# Mutating a minibinder against a bacterial lactoylglutathione lyase family enzyme

The target is a catechol 2,3-dioxygenase-like lactoylglutathione lyase family enzyme from bacteria.

Target sequence: MKIEAVAVPVSDVDRSKVFYTDLGWRLDADFAFDNGFRIVQFTPPGSPCSVQFGMNVTVAPPGSARGLYLVVSDIVAARDELAARGVKVSDVFHIEAPGAQFQPEGSPSRGAGPEPERGSYGSFATFADPDGNVWLLQEVTTRLPGRVDDAPTSYASVDELRQALERAAAAHGEHEKSLGRRDDDWPEWYAAYMVAERSD

Starting minibinder: SDERKMAELLQRTIFGLRDVPDEDRPRFQRAGQRILGRYDRGMMKLARAAARRGLSMSAPELRRVIRRISRKQQRKARKLLRRMDRAR

Co-folded model of the target and the binder:
């Protein structure tokens, strides 16, 4: 079972469409009907889950969505990029008490700045869309055991797969140079290389 | 029902648009909006005309017209889905 899409409640669909476009998220669809139904779908870069909003998509009050996590690899860089795009994003913070990430900005349970040792999962920032739906950025640099990105690696053509194999072979040649010997474990090494280069 | 089939085709189109190449997505988005929009506008016009005559949309007198509008756009939507699948 996987989350396929989440709905966020908005009051002005075109305003929200501009906001999520300006984040650099991919517009998948915008279908409108004379019966008053409208559905807009965005997918964040690299996300298997999509975000939906529109007219008659949800009964939830506009701006009421909370606890929507976004994973980033560098919380300071991500926060600064959002700010540079004109988004009102919080300062980076870490947790001083359980649940701090869900409290309002300025809560005493939030420690200022990144988690002091920059541990994975420990550093946060928040931003809101124009209606006040809140997104929570979390820095993840190392995945906890049993929580893996299980999205399949796939290739659209024989030629795309061939090119990926050629890149892996070239990289493996450099790996063997650093070892000073042949690497008989090349099938596992190739597989790891090819999967990792598609994850980025 | 024909309404159920159109709703199914809408869902398949929305989620299928995630998987098409970026350069092709805008033309498939426009085609989807045209097909689904024409269905919706056709049904709304028929509903207004039926209301002026005191007929519900379930009335037997409207069955052939509803089917014609629905099946035309269903055929176009299925063709669109095949084009999107080939572009993947």
């Amino acid at each position: 079972m996987k989350i396929e899409a989440v709905a966020v409640p908005v009051s002005d669909v075109d305003r929200s469409k501009v906001f999520y476009t300006d984040l650099g998220w991919r517009l998948d669809a915008d279908f409108a009907f004379d019966n008053g139904f409208r559905i807009v779908q965005f997918t964040p870069p690299g996300s298997p889950c999509s975000v939906q909003f529109g007219m008659n998509v949800t009964v939830a009050p506009p701006g009421s969505a909370r606890g929507l996590y976004l994973v980033v690899s560098d919380i300071v860089a991500a926060r600064d990029e959002l700010a540079a795009r004109g988004v009102k994003v919080s300062d980076v913070f870490h947790i001083e008490a359980p649940g701090a990430q869900f409290q309002p900005e300025g809560s005493p349970s939030r420690g200022a700045g990144p988690e002091p040792e920059r541990g994975s999962y420990g550093s946060f920032a928040t931003f809101a869309d124009p209606d006040g739906n809140v997104w929570l950025l979390q820095e993840v640099t190392t995945r906890l055991p049993g929580r893996v990105d299980d999205a399949p690696t796939s290739y659209a053509s024989v030629d795309e797969l061939r090119q990926a194999l050629e890149r892996a072979a070239a990289a493996h040649g450099e790996h063997e140079k650093s070892l000073g010997r042949r690497d008989d474990d090349w099938p596992e090494w190739y597989a790891a290389y090819m999967v990792a280069e598609r994850s980025d | 029902s024909d309404e159920r089939k159109m709703a199914e085709l809408l869902q398949r189109t929305i989620f299928g648009l995630r998987d098409v190449p970026d350069e092709d997505r805008p033309r498939f988005q426009r085609a989807g909006q045209r097909i689904l929009g024409r269905y919706d506008r056709g049904m709304m016009k028929l509903a207004r005309a039926a209301a002026r005559r005191g007929l519900s949309m379930s009335a037997p007198e409207l069955r052939r017209v509803i089917r014609r509008i629905s099946r035309k756009q269903q055929r176009k939507a299925r063709k669109l889905l095949r084009r999107m699948d080939r572009a993947r």

All structures and binding outcomes here are predicted by computer, and none has been measured in a laboratory.

Mutant 1. The first mutation is leucine 36 to phenylalanine, in the binder's second helix, where the leucine rests against the target's Phe31 and Phe33. The mutant scores about level with the starting design, which remains the baseline. The new ring touches target Phe33 but not Phe31, while binder Met44 picks up a contact with target Asp34. The gain and the loss may simply cancel.

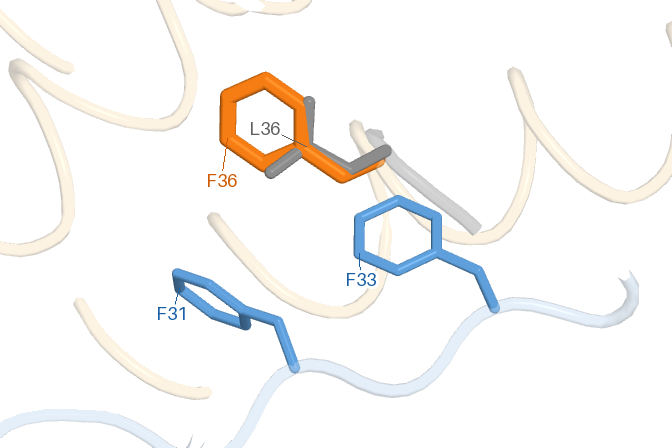
Leucine 36 to phenylalanine beside target Phe31 and Phe33, with the old side chain in gray, the new one in orange and target residues in blue. Here and below, any dashes link polar atoms that lie close in one sampled model; only those that persist from model to model count as bonds in the text.

Mutant 2. Glycine 32 to tyrosine changes a second-helix residue that only grazes the target's Phe31. It scores far below the baseline, and no reliable bound arrangement is predicted. Glycine has no side chain, so it can let a helix lie close to another surface, and there is probably no room here for a tyrosine ring.

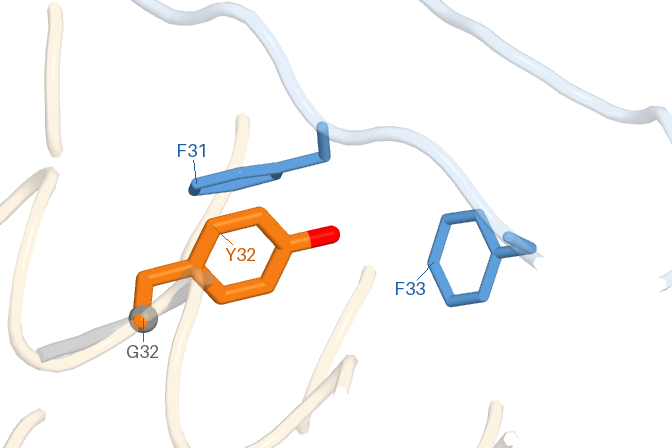
Glycine 32 to tyrosine, overlaid on the earlier design's pose, with target Phe31 and Phe33.

Mutant 3. In the first helix, phenylalanine 15 to valine replaces a ring that lies against the target's Glu4, Ala5 and Gln41. The result falls far below the baseline, and the binder's position on the target becomes uncertain. Valine is hydrophobic too, but it is likely too short to cover the same patch, and its branched shape is less suited to a helix.

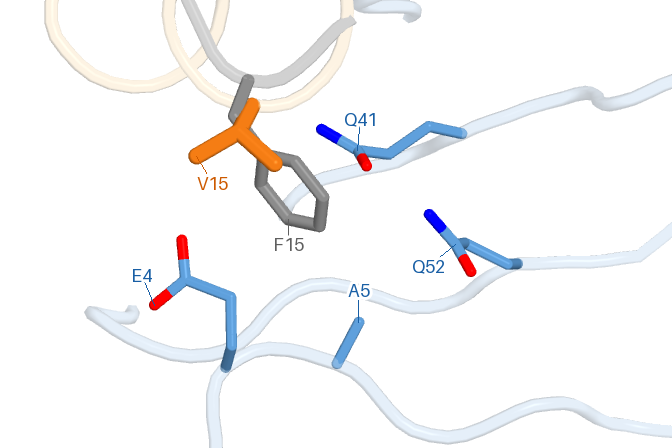
Phenylalanine 15 to valine, with target Glu4, Ala5, Gln41 and Gln52.

Mutant 4. Next is aspartate 40 to threonine, in the second helix. The aspartate touches target Phe33 and Asp34 and hydrogen bonds to the backbone of Asp34, which puts two negative charges close together. This mutant scores above the baseline and takes its place. Thr40 gives up the hydrogen bond and sits against target Phe33 and Asn35. Meanwhile, target Asp34 gains a salt bridge with binder Arg41 and a contact with binder Met44. Removing the binder's acid probably relieves repulsion and leaves the target's acid free to pair with the arginine.

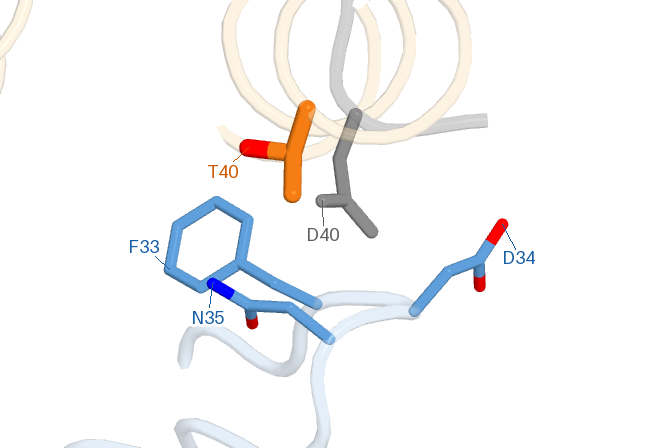
Aspartate 40 to threonine, with target Phe33, Asp34 and Asn35.

Mutant 5. With Thr40 carried forward, the mutation is glutamine 29 to tryptophan. This second-helix glutamine contacts Asp28 and Ala29 on a target strand and hydrogen bonds to the backbone of Asp28. The mutant lands far below the baseline, without a dependable model of the complex. A rigid double ring probably cannot fit where the slim amide reaches in to the target's backbone.

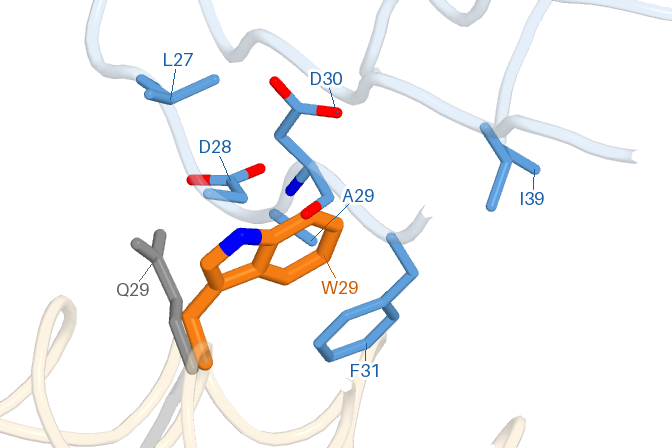
Glutamine 29 to tryptophan, overlaid on the earlier design's pose, with target Leu27 through Phe31 and Ile39.

Mutant 6. Phenylalanine 15 to asparagine puts a small polar group where the binder's ring meets target Glu4, Ala5 and Gln41. It scores far below the baseline, and the prediction cannot place the binder with confidence. Both a hydrophobic and a polar replacement have now lost ground, which suggests that the ring's size and flat shape matter.

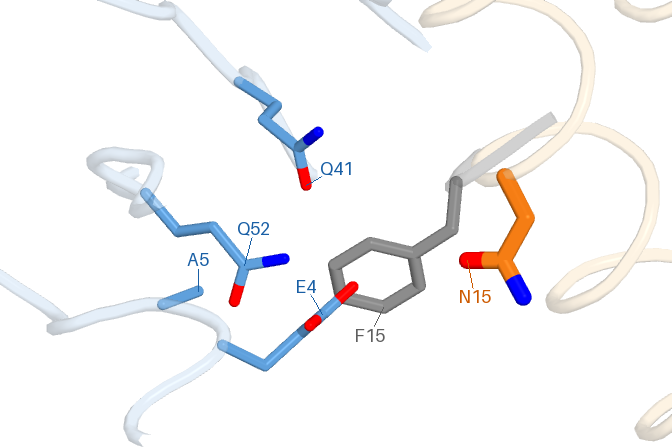
Phenylalanine 15 to asparagine, with target Glu4, Ala5, Gln41 and Gln52.

Mutant 7. Glycine 37 to asparagine adds a side chain where the second helix just brushes the target's Phe33. This one comes in far below the baseline. There is no trustworthy complex from which to read new contacts, but crowding is a plausible cause. A glycine with little contact may mark a tight approach between the two proteins.

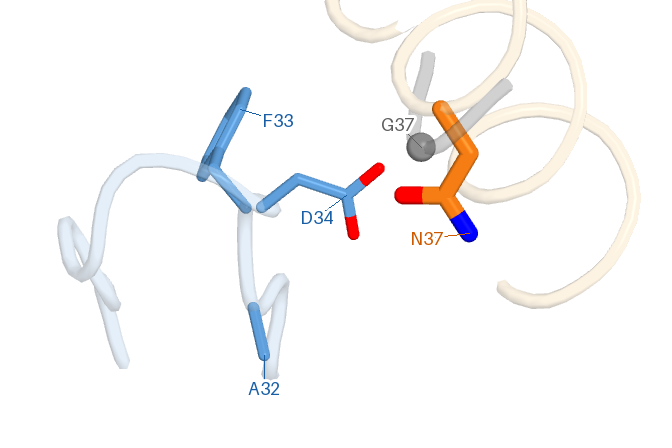
Glycine 37 to asparagine, with target Ala32, Phe33 and Asp34.

Mutant 8. Arginine 25 to tyrosine alters a second-helix residue that leans on target Arg26 and Asp28, with its positive charge near that of Arg26. The mutant scores far below the baseline and has no convincing docked position. Removing a like-charge pair is therefore no guarantee of progress. The binder's arginine may earn its place through attraction to target Asp28, or the stiffer tyrosine may fit poorly.

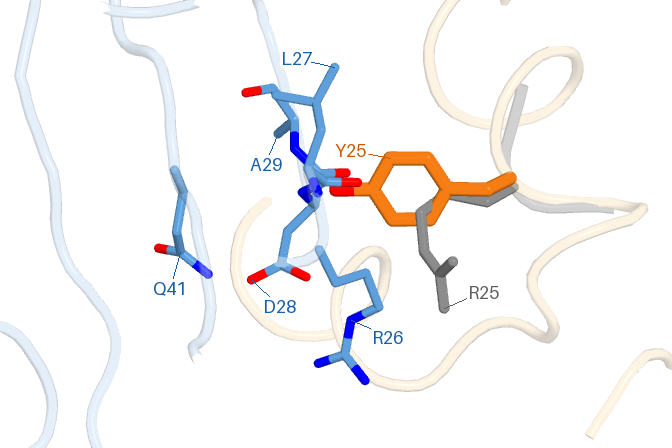
Arginine 25 to tyrosine, overlaid on the earlier design's pose, with target Arg26 through Ala29 and Gln41.

Mutant 9. Threonine 40 to glutamate changes the binder residue that touches target Phe33 and Asn35. It drops far below the baseline, leaving the binding geometry unresolved. Glutamate returns a negative charge to the neighborhood of target Asp34, so it probably revives the repulsion suspected for the original aspartate.

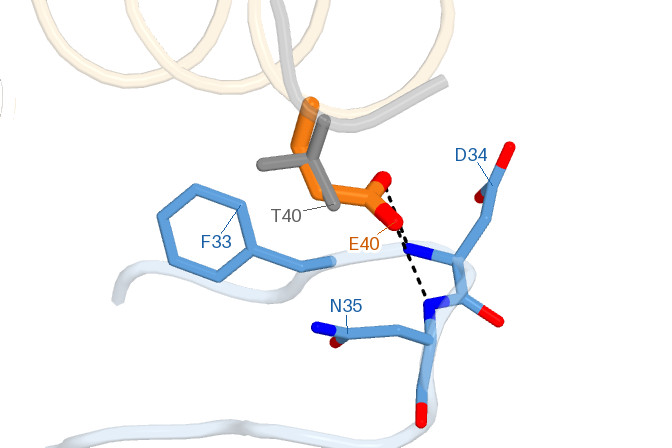
Threonine 40 to glutamate, with target Phe33, Asp34 and Asn35.

Mutant 10. Leucine 36 to phenylalanine is now made in the Thr40 design, where the leucine touches only target Phe33. The mutant scores above the baseline, and Phe36 is carried forward. The ring keeps the same partner, while binder Gln29 moves its hydrogen bond from the backbone of target Asp28 to that of Asp30 and gains contact with Asp30 and Phe31. Aromatic packing and a small resettling of the helix may both contribute. Unlike in mutant 1, the leucine has no contact with target Phe31 to lose, which could explain why the same mutation fares differently.

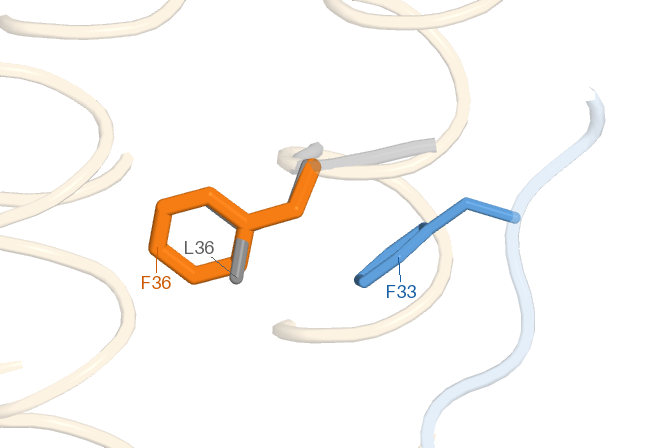
Leucine 36 to phenylalanine, with target Phe33.

Mutant 11. Leucine 10 to phenylalanine enlarges a first-helix side chain that sits against target Phe31 and Phe33. It scores above the baseline, which from here on carries Phe10, Phe36 and Thr40. The ring keeps both partners and also reaches the target's Phe37 and Ile39. Binder Ile14 gains a contact with target Ala29 and a hydrogen bond from its own backbone to target Gln41. In exchange, binder Thr13, Leu17 and Arg18 lose touch with target Phe31, Ala29 and Asp28, respectively. Fuller coverage of the hydrophobic patch on the target's strands seems to outweigh those losses.

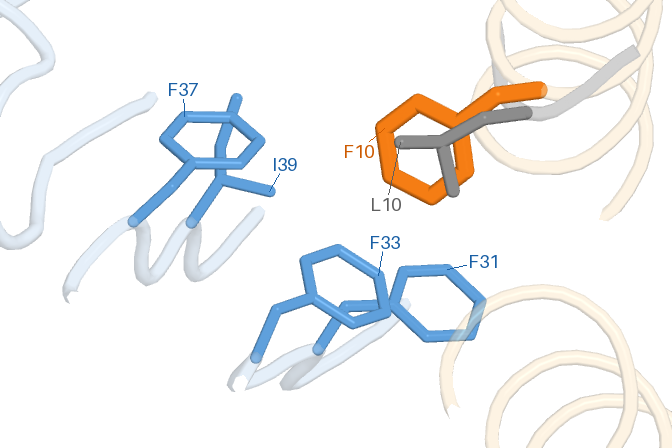
Leucine 10 to phenylalanine, with target Phe31, Phe33, Phe37 and Ile39.

Mutant 12. Arginine 83 to lysine lies in the binder's third helix, at a position with no lasting contact with the target. It scores roughly even with the baseline and is not kept. The lysine makes no steady contact either, and trading one positive side chain for another away from the interface would be expected to change little.

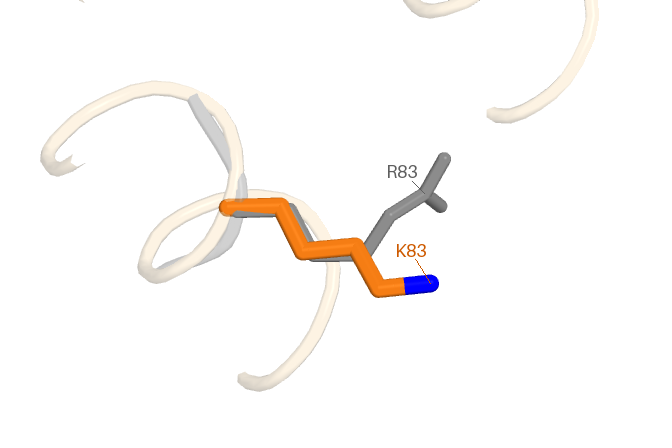
Arginine 83 to lysine, with the old binder overlaid on the new pose and no target residue near enough to draw.

Mutant 13. Phenylalanine 10 to valine shortens the binder side chain that spans target Phe31, Phe33, Phe37 and Ile39. The mutant ends up far below the baseline. Valine reaches only Phe33. Binder Ile14 and Gln29 also lose their hydrogen bonds to the target, although Thr13, Leu17 and Arg18 pick up some packing. Across valine, leucine and phenylalanine, the predictions improve with size, probably because a larger side chain covers more of the patch.

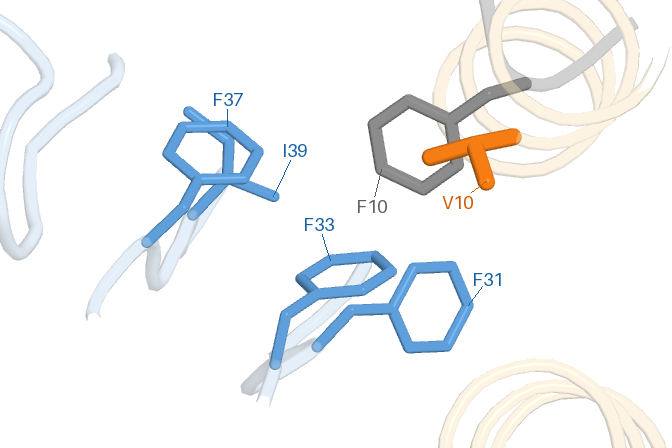
Phenylalanine 10 to valine, with target Phe31, Phe33, Phe37 and Ile39.

Mutant 14. Threonine 40 to glutamate is made with binder Phe10 and Phe36 in place, where the threonine still touches target Phe33 and Asn35. It scores below the baseline. Glutamate holds on to both contacts, but the salt bridge between binder Arg41 and target Asp34 disappears. That bridge is also absent with aspartate at position 40, supporting the idea that an acid here repels the target's acid or competes with it for the arginine.

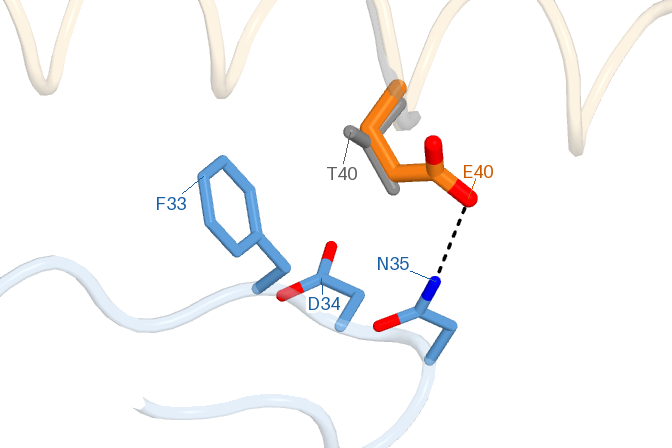
Threonine 40 to glutamate, beside target Phe33, Asp34 and Asn35.

Mutant 15. Phenylalanine 15 to serine trades the ring lying on target Glu4, Ala5 and Gln41 for a small hydroxyl-bearing side chain. The result is below the baseline. Serine only skims Glu4 and leaves the other partners behind, so lost packing is the likely cost, as with valine and asparagine. The milder drop need not make serine the better substitute, since this baseline may be more tolerant of a missing contact.

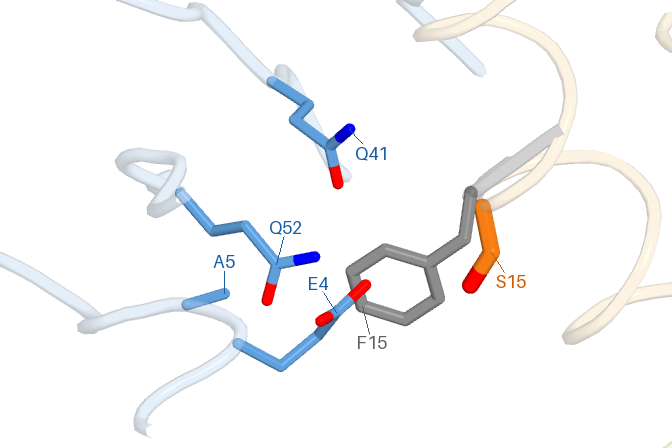
Phenylalanine 15 to serine, with target Glu4, Ala5, Gln41 and Gln52.

Mutant 16. Glutamine 29 to phenylalanine replaces a binder residue that now touches target Ala29 and Phe31 and hydrogen bonds to the backbone of Asp30. This mutant scores below the baseline. The ring lies against all of these residues but cannot form the hydrogen bond. Together with the tryptophan result, this suggests that the strand's exposed backbone is better served by a slender polar partner than by aromatic bulk.

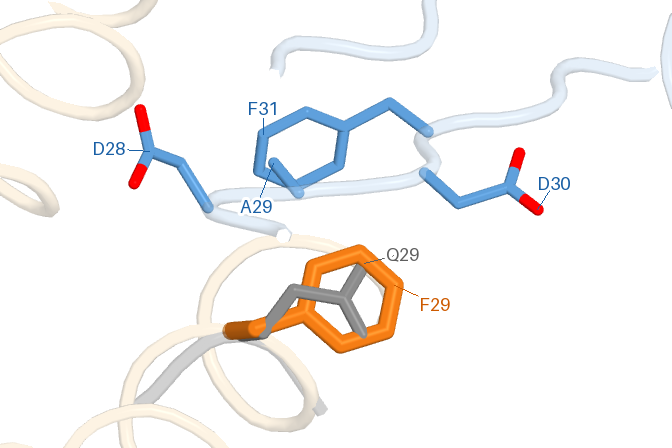
Glutamine 29 to phenylalanine, with target Asp28, Ala29, Asp30 and Phe31.

Mutant 17. Glycine 37 to phenylalanine places a ring where the binder makes only glancing contact with target Phe33. It falls below the baseline. The new side chain does pack against target Phe33 and Asp34, but binder Gln29 loses its contact with target Phe31. Making room for a side chain here may nudge the helix out of position, which would fit the asparagine result too.

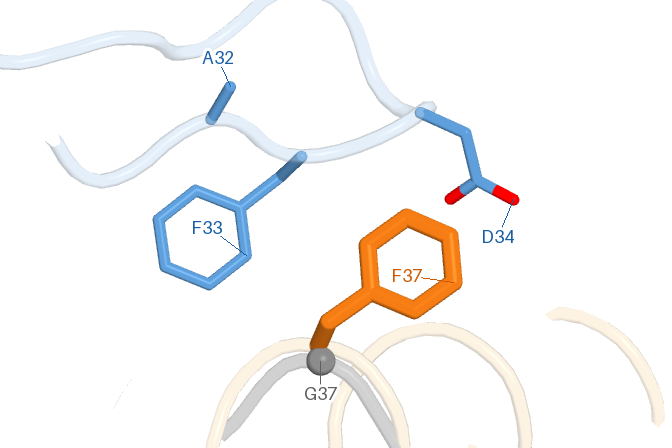
Glycine 37 to phenylalanine, with target Ala32, Phe33 and Asp34.

Mutant 18. Glutamine 33 to leucine changes a second-helix residue that rests on target Phe31 and hydrogen bonds to the backbone of Ala32. The mutant scores below the baseline. Leucine keeps the Phe31 contact but has no polar group for the bond. Binder Ile14 and Gln29 both lose touch with target Phe31, and the Gln29 hydrogen bond slips from target Asp30 back to Asp28. Gln33 thus appears to help align the binder along the strand.

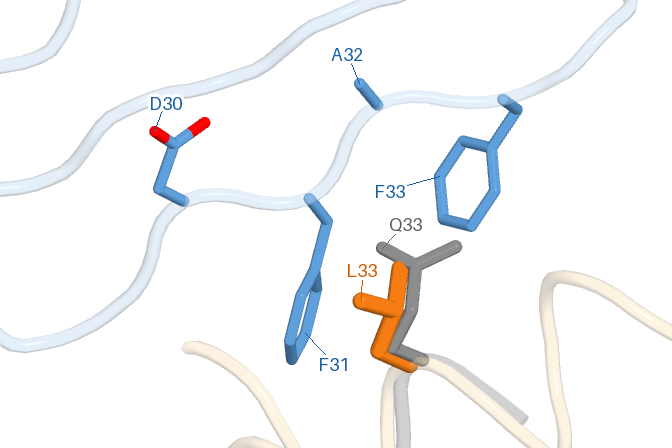
Glutamine 33 to leucine, with target Asp30, Phe31, Ala32 and Phe33.

The best design overall is mutant 11, which combines aspartate 40 to threonine, leucine 36 to phenylalanine and leucine 10 to phenylalanine. It scores far above the starting design, and its interface is predicted with confidence.

Final sequence: SDERKMAELFQRTIFGLRDVPDEDRPRFQRAGQRIFGRYTRGMMKLARAAARRGLSMSAPELRRVIRRISRKQQRKARKLLRRMDRAR

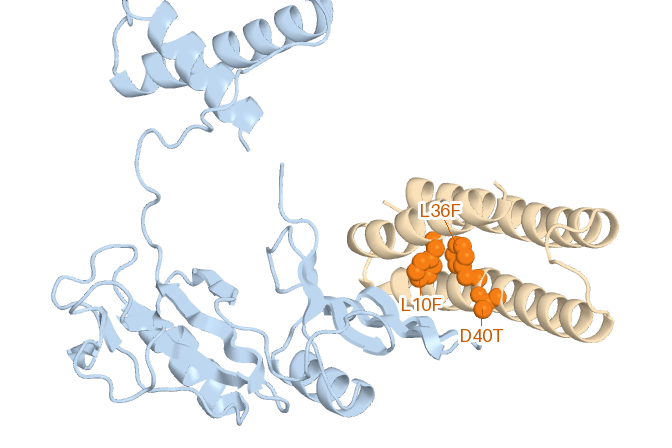
The final complex, with the target in pale blue, the binder in pale orange and the side chains that differ from the start as orange spheres.

Against this target, the predictions favor large hydrophobic side chains over the patch formed by its Phe31, Phe33, Phe37 and Ile39. Binder Phe10 spans that patch, supported by Ile14, Leu17 and Phe36, though the benefit of Phe36 appears only once Thr40 is present. Another ring, binder Phe15, covers target Glu4, Ala5 and Gln41.

Around this core, the predictions favor polar side chains matched to their neighbors. Binder Gln29 and Gln33 hydrogen bond to the target's backbone at Asp30 and Ala32, and a neutral threonine at position 40 accompanies the salt bridge from binder Arg41 to target Asp34. Binder Arg18 pairs with target Glu4 and hydrogen bonds to Pro48 and Ser50, although no mutant tests its importance.

The changes to avoid in the binder, by these same predictions, are small side chains at positions 10 and 15, an acid at 40, hydrophobic replacements for the glutamines at 29 and 33, and tyrosine in place of Arg25. Positions 32 and 37 are best left as glycine, since every side chain tried there scores lower, even one that adds contacts with the target.